Engineer: The target is a bacterial YegP family protein: MSAYFKLFKASNGQYFFTLHSSGNHETVLNASETYHTKQGAQNGIDSVKSNAPAASNYTKQTDASGQYRFRLQAQNNKAIGVSEAYTTAQNRDNGITWVMNNAPGATTVDHT

The starting antibody Fv, with VH and VL each numbered sequentially, is: VH: QVQLVQSGAEVKKPGSSVKVSCKASGYTLYEDVINWVRQAPGQGLEWMGRVFLLYGVIDYAEKFKKRVTITADKSTSTAYMELSSLRSEDTAVYYCARGKGLNNGFDYWGQGTLVTVSS VL: EIVLTQSPDFQSVTPKEKVTITCSANSAVENFYWYQQKPDQSPKLWVHGTSKRYSGVPSRFSGSGSGTDFTLTINSLEAEDAATYYCHHVEDFTSTFGGGTKVEIK

This is the structural model for those sequences.
């Protein structure tokens, strides 16, 4: 199983990234913010890769509609990624494990 | 469970505008992508555009780019689509639909809003 | 712009027979989906990630394909499967639907 990041330039001129499963190409994790420069977004990707292996870097959320999410945090407790919505807590937790295992080795596809 | 509730049916004159709302239950709108899709009577589905509020990114289909404005209000979990310079060809059901992320399929759909353009 | 061409536009099929719907893209796509729509209803996500049935979709439905050519198959048609089926792709900043295939019970 492999994963890849996509690196984008948004219509407002800023950059962001998303993390995808190679199996179905759907988004698993979104950058928590946009970046002013392409290098900033690349640094964000590197931060996801370096922070992903430690379970303590994840926070878990549940909303009023019963959807489950997680966020990956970097230094100073800044969120660097936010997950897709899950319908169960178990699937959200499986998503954390998947990111922990797959994000560090992921390649980047440049769509800028 | 996510539910998208749209504003009611409208009858409009040619040359006017219509603004359709789409309210999400809970606060998932901020991290989701809200798409707008229309369907003229007896016709297929036609993607109009979307908003990804997390990034402030709004994308329009080229056909609609000059007449459609898509917005969202995070505080009310509501997205809006405004179509201007209405013509009879714009008579359609307008749907909002959620994607869990940028490249995901549309897993929740609003009930649809019929917009009728007649003189 | 990616154009999705569905075939056939219409099928009338005897119950329990196999239904095959094709969708061809004018260039390769990765994010590919199928929807079922019944009269006076919103579309429903039916197959995601090309071949994964969405929750609650009967096992008689299967999706396959890659690149430019995709297929939705119903291996034994049931009365409740009479509907219009749409293919769909999602790109980074745009998406497109196919023209639809209406399936009726003969």

Analyst: All structures and binding effects discussed here are computed, not measured.

Engineer: Is VH L102P with VL G49Y a predicted upgrade or downgrade?

Analyst: A large downgrade. In CDR-H3, Leu102 lies against target Phe8 and Phe16, whereas proline meets Thr18 instead. In CDR-L2, Tyr49 presses on target Glu26, which glycine only grazes. VH Lys100 also loses its salt bridge to target Glu84. A stiffened loop or crowding could be responsible, and the starting design remains the current lead.

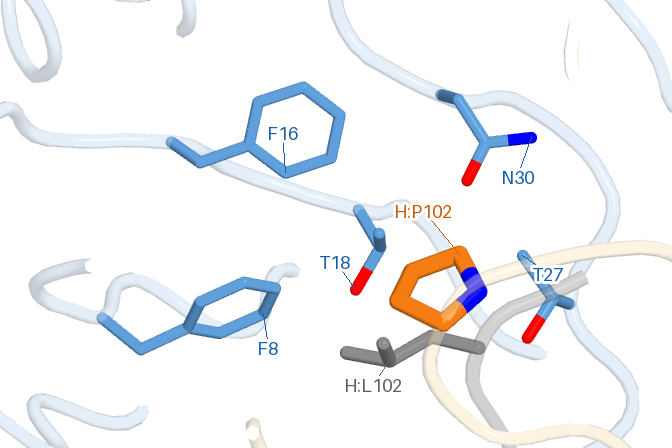
VH L102P near target Phe8, Phe16 and Thr18, with the old side chain gray, the new one orange and target residues blue. These views use one predicted model apiece and draw its polar contacts as dashes; a bond that most other predictions lack is treated as absent in the text.

Engineer: True or false: VH L54M/V57P, in CDR-H2, changes predicted binding very little.

Analyst: False; it deteriorates sharply. Leu54 originally skims target Val82 and its surroundings, and Val57 skims target Ala10 and Ser11. The mutant cannot be placed reliably on the target. Proline may distort the loop, but there are no contacts to confirm that.

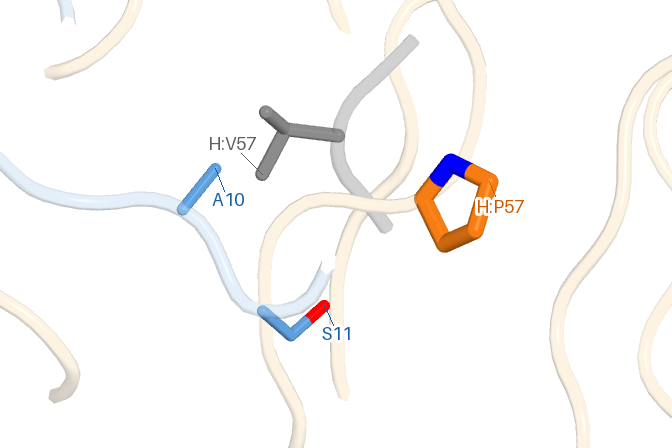
VH V57P with target Ala10 and Ser11.

Engineer: What does VH G26D/D59I do to the modelled strength of the complex?

Analyst: It weakens it greatly. Gly26 in CDR-H1 and Asp59 in CDR-H2 only brush target Ser65 and Ser11, respectively. Again no trustworthy binding mode emerges, so the cause stays open.

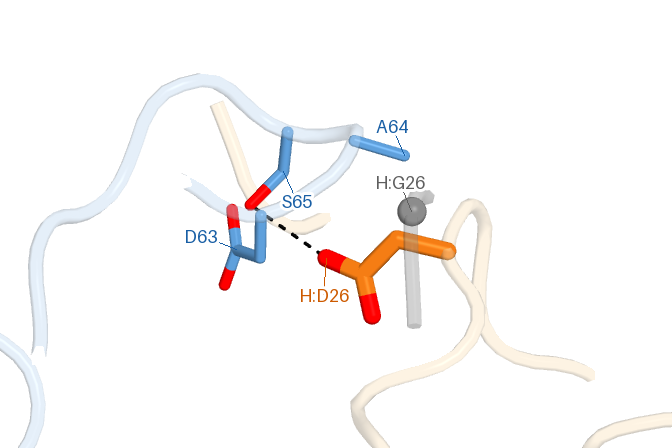
VH G26D with target Asp63, Ala64 and Ser65.

Engineer: Rate VH N103G with VL N31S as positive, negative or null for predicted affinity.

Analyst: Positive, most likely, and it becomes the current lead. Glycine gives up the Asn103 hydrogen bond to target Lys6 and contact with His20, but neighbouring VH Leu102 gains a backbone hydrogen bond to target Thr27. In CDR-L1, Ser31 bonds to the backbone of target His25, where asparagine is only loosely engaged. Smaller residues may let both loops settle closer, though their contributions are inseparable.

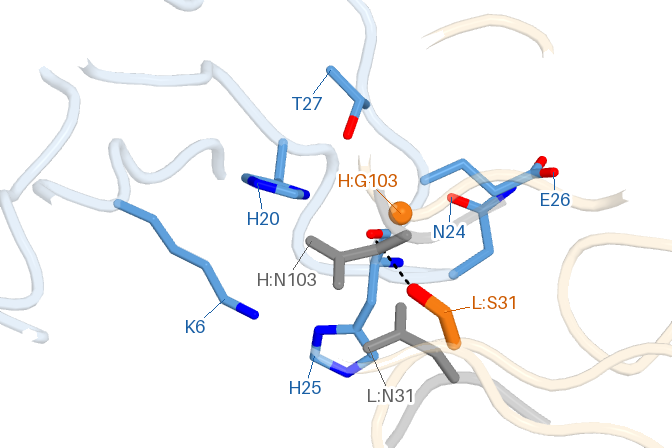
VH N103G and VL N31S near target Lys6, His20, His25 and Thr27.

Engineer: Is VH G26N/D32K, in CDR-H1, expected to be an upgrade or a downgrade?

Analyst: A steep downgrade. Asn26 still hydrogen-bonds to target Ser65, as Gly26 does in the current lead. However, Asp32 forms a salt bridge with target Arg69, and lysine puts a positive charge there instead. Repulsion is a plausible cause, although losing the glycine may also matter.

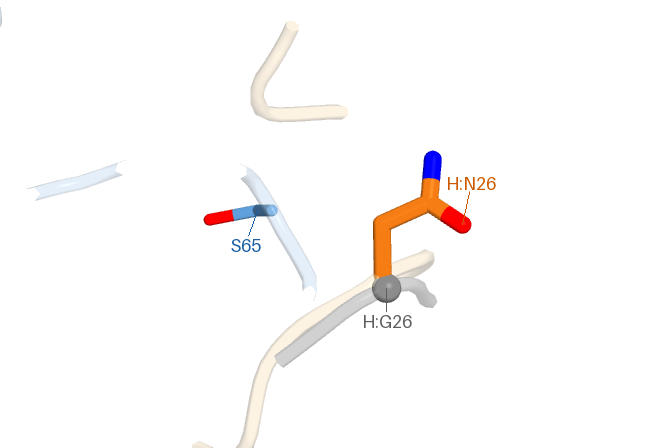
VH G26N beside target Ser65.

Engineer: True or false: VH E31Y/D32Y leaves predicted binding much as it is.

Analyst: False; it falls a long way. The tyrosines hydrogen-bond to target Arg71 and Arg69, but replace salt bridges to both. VH Arg98 also loses its bond to target Gln67. Neutral rings seem a poor substitute for the acidic pair facing these arginines.

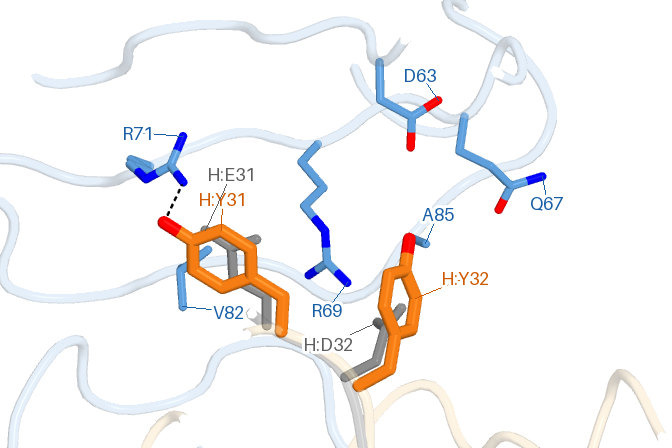
VH E31Y/D32Y near target Gln67, Arg69, Arg71 and Val82.

Engineer: How does VH E31Y with VL F93Y affect the computed strength of the complex?

Analyst: Not notably, so the current lead stays. Tyr31 keeps contact with target Arg69 and Val82 without the Arg71 salt bridge. In CDR-L3, Tyr93 trades contact with target Phe8 for a hydrogen bond to the Lys9 backbone. Unless these changes offset each other, VH Asp32 looks like the more important acid.

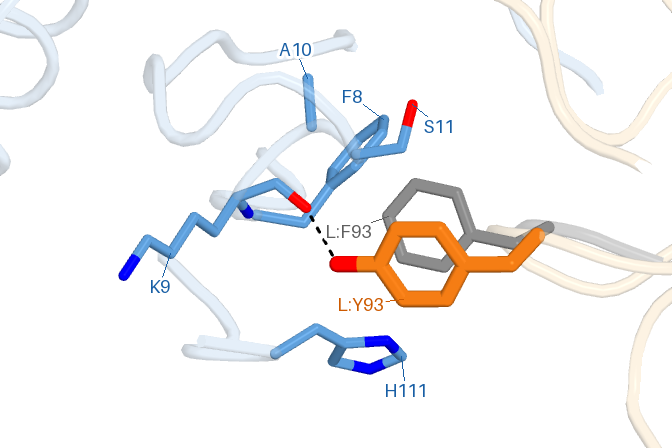
VL F93Y beside target Phe8, Lys9 and Ala10.

Engineer: Is VH Y55L/N104H positive, negative or null for expected affinity?

Analyst: Probably positive, and it takes over as the current lead. Leu55 drops tyrosine's hydrogen bond to the target Ala31 backbone but stays against Phe16, Glu33 and Thr34. Nearby VH Phe52, Leu54 and Val57 gain contacts with target Asn30, Val82 and Phe16, suggesting a snugger CDR-H2. In CDR-H3, His104 keeps asparagine's bond to the target Thr27 backbone and adds contact with Glu26 and Glu84. Either change could carry the gain.

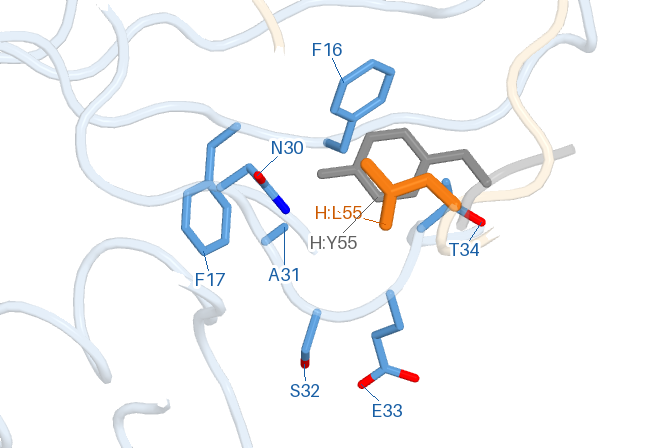
VH Y55L among target Phe16, Ala31, Glu33 and Thr34.

Engineer: Does VH V57L alone come out as an upgrade or a downgrade?

Analyst: A predicted upgrade, carried forward as the current lead. Both side chains touch target Phe16, and the only listed difference is that VH Glu31 loses contact with target Val82. The longer leucine may cover the aromatic ring better, but the contacts alone don't explain the gain.

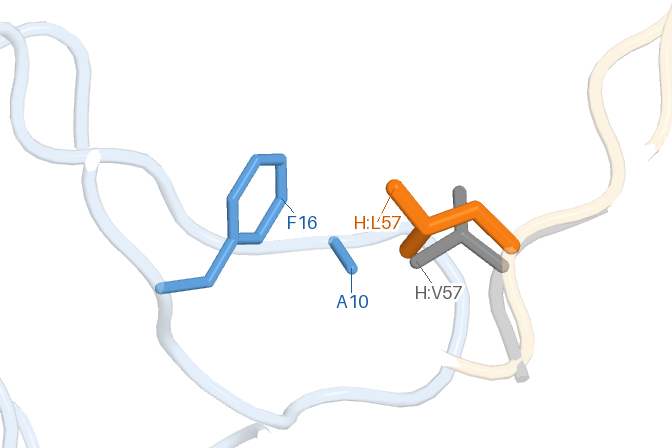
VH V57L with target Ala10 and Phe16.

Engineer: True or false: VH R98T with VL E30F hardly alters modelled binding.

Analyst: False; it deteriorates badly. Arg98, at the base of CDR-H3, hydrogen-bonds to target Gln67, while threonine makes no stable contact. In CDR-L1, Phe30 stays against target His25 but cannot keep glutamate's salt bridge to Lys6. The bridge from VH Lys100 to target Glu84 goes too. These polar losses seem to outweigh any relief from removing a positive charge near target Arg69.

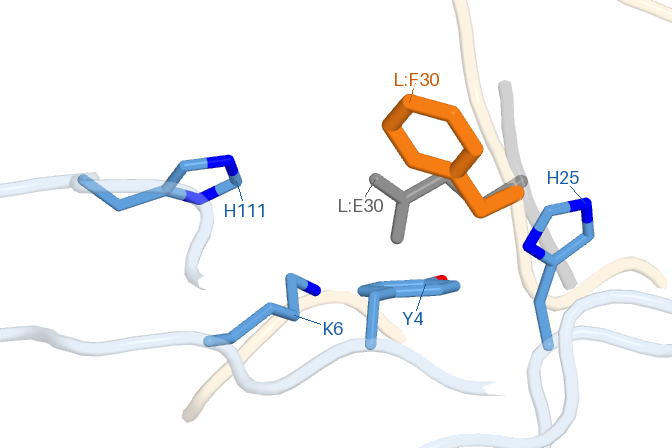
VL E30F near target Tyr4, Lys6 and His25.

Engineer: What is VH H104Y with VL S31T predicted to do to the complex's strength?

Analyst: Weaken it. Tyr104 keeps histidine's contacts and adds a hydrogen bond to target Glu84. Thr31 bonds to the target backbone at Asn24 rather than His25. VH Glu31 loses a backbone bond to target Arg69, but the contacts offer no clear explanation.

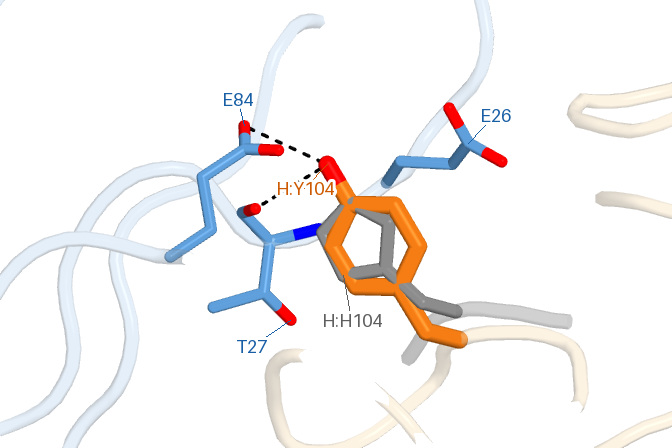
VH H104Y with target Glu26, Thr27 and Glu84.

Engineer: Rate VH L54R/L102E for predicted affinity: positive, negative or null?

Analyst: Negative, most likely. Arg54 stays by target Val82 and adds bonds to the Ala31 and Ser32 backbone. Glu102 keeps the backbone bond to target Thr27 and reaches Phe16, Thr18 and Asn30. Yet VH Glu31 loses its salt bridge to target Arg69. Partly burying two charges may cost more than the new bonds return.

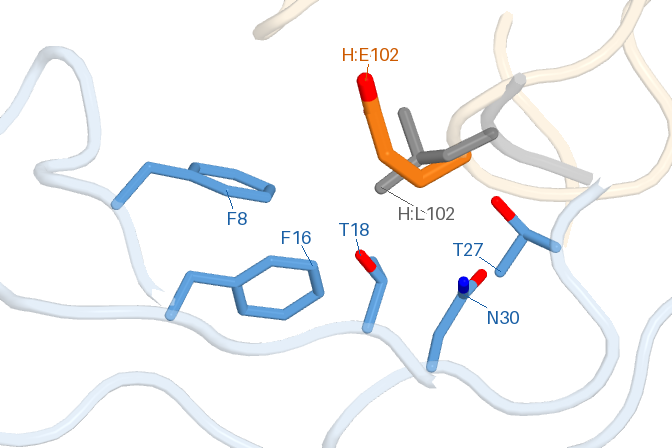
VH L102E near target Phe16, Thr18, Thr27 and Asn30.

Engineer: And is VH L55V/L102Q an upgrade or a downgrade in the predictions?

Analyst: Neither; a sideways move that isn't kept. The shorter Val55 holds target Phe16 and Glu33 but loses Thr34. Gln102 keeps the Thr27 bond and touches the same target residues as glutamate, without the charge. The Glu31 bridge from VH to target Arg69 disappears here too, so that loss alone seems insufficient to explain the previous mutant.

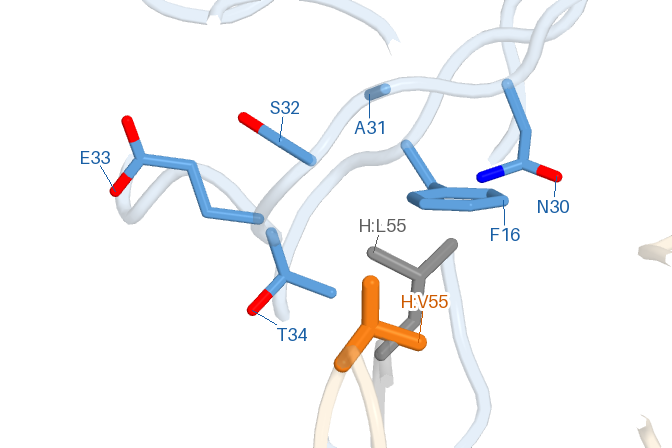
VH L55V with target Phe16, Glu33 and Thr34.

Engineer: True or false: VL S31V makes little difference to computed binding.

Analyst: True, and serine stays. Valine replaces the hydrogen bond to the target His25 backbone with simple contact against that residue. The bond therefore looks dispensable, and the earlier threonine mutant may owe its decline more to VH H104Y.

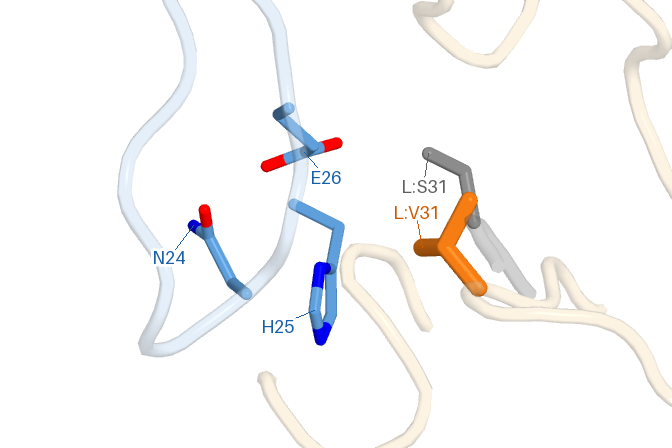
VL S31V beside target Asn24, His25 and Glu26.

Engineer: What does VH F52L/L55Y do to the expected strength of the complex?

Analyst: It weakens it severely. Phe52 rests on target Asn30, whereas leucine finds no lasting partner. Restoring Tyr55 recovers the bond to the target Ala31 backbone but loses Thr34. Earlier leads accommodate that tyrosine, so losing the Phe52 ring may contribute, though neither change is isolated.

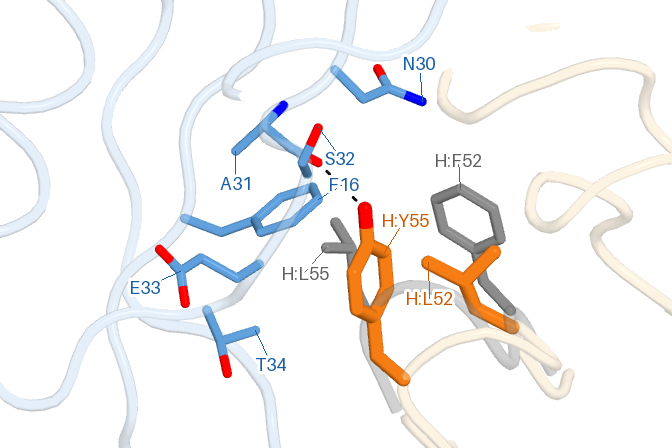
VH F52L/L55Y near target Phe16, Asn30, Ala31 and Thr34.

Engineer: Positive, negative or null for modelled affinity: VH R98K/K100L?

Analyst: Null, most likely, leaving the current lead in place. Lys98 preserves arginine's hydrogen bond to target Gln67. Leu100 keeps the backbone bond and contact with target Ala85 but gives up the Glu84 salt bridge, while VH His104 gains a bond to that glutamate. The bridge appears replaceable.

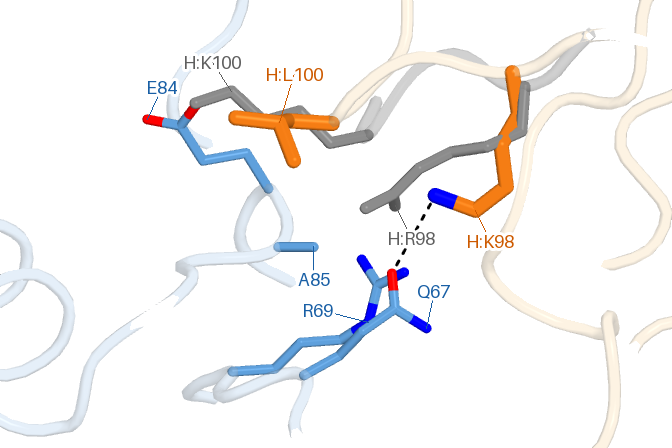
VH R98K/K100L with target Gln67, Arg69, Glu84 and Ala85.

Engineer: Is VH G56L with VL G49E a predicted upgrade or downgrade?

Analyst: A major downgrade. In CDR-H2, Gly56 just brushes target Asn12, and leucine gains no consistent contact. Unlike the lightly touching Gly49, Glu49 bonds to target Asn24, but it brings a negative charge beside Glu26, which loses its bond to VL His48. Repulsion may contribute, and the earlier result with Tyr49 suggests that space is also tight.

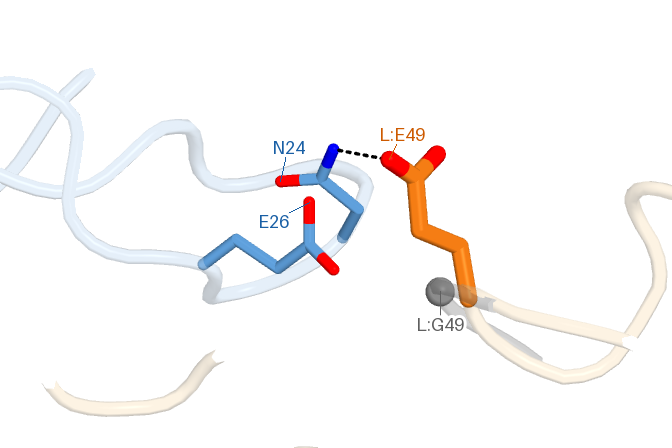
VL G49E beside target Asn24 and Glu26.

Engineer: Which design is best overall?

Analyst: The one carrying VH Y55L/V57L/N103G/N104H and VL N31S. It has a confidently modelled interface and is predicted to bind far better than the start: VH: QVQLVQSGAEVKKPGSSVKVSCKASGYTLYEDVINWVRQAPGQGLEWMGRVFLLLGLIDYAEKFKKRVTITADKSTSTAYMELSSLRSEDTAVYYCARGKGLGHGFDYWGQGTLVTVSS VL: EIVLTQSPDFQSVTPKEKVTITCSANSAVESFYWYQQKPDQSPKLWVHGTSKRYSGVPSRFSGSGSGTDFTLTINSLEAEDAATYYCHHVEDFTSTFGGGTKVEIK

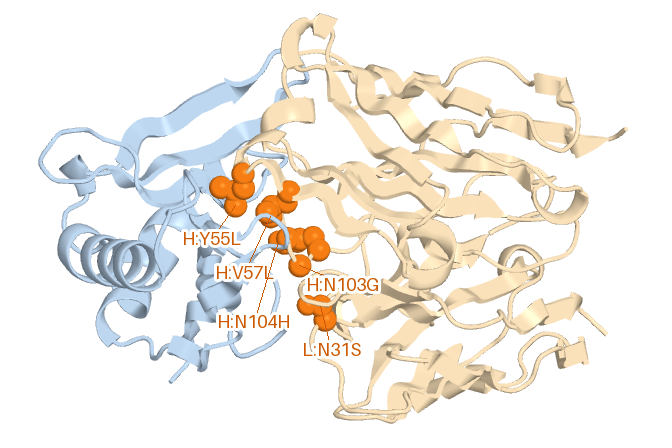
The whole final complex, with the target pale blue, the binder pale orange and side chains that differ from the start as orange spheres.

Engineer: So what does this target want from a binder?

Analyst: The predictions favor hydrophobic cover for its aromatic strand residues. VH Leu55 and Leu57 meet target Phe16, VL Phe93 meets Phe8 and Phe16, and VH Phe52 sits alongside on Asn30. Leucine at VH 57 is the only gain traced to a single change.

They also favor acids facing the target's basic residues: VH Asp32 at Arg69, and VL Glu30 and Asp92 at Lys6, with VH Glu31 apparently more negotiable. A long hydrogen-bond donor at VH 98, arginine or lysine, suits target Gln67. Around target His25 to Thr27, the preferred combination is an uncharged VH 102, glycine at VH 103, histidine at VH 104 and a small residue at VL 31.

The predictions disfavor proline at VH 57 or 102, losing the acid at VH 32, added charges at VH 54 and 102, and replacing the glycines at VH 26, VH 56 or VL 49. All of those warnings come from paired changes, so they remain inferences. Extra hydrogen bonds alone do not reliably improve predicted binding.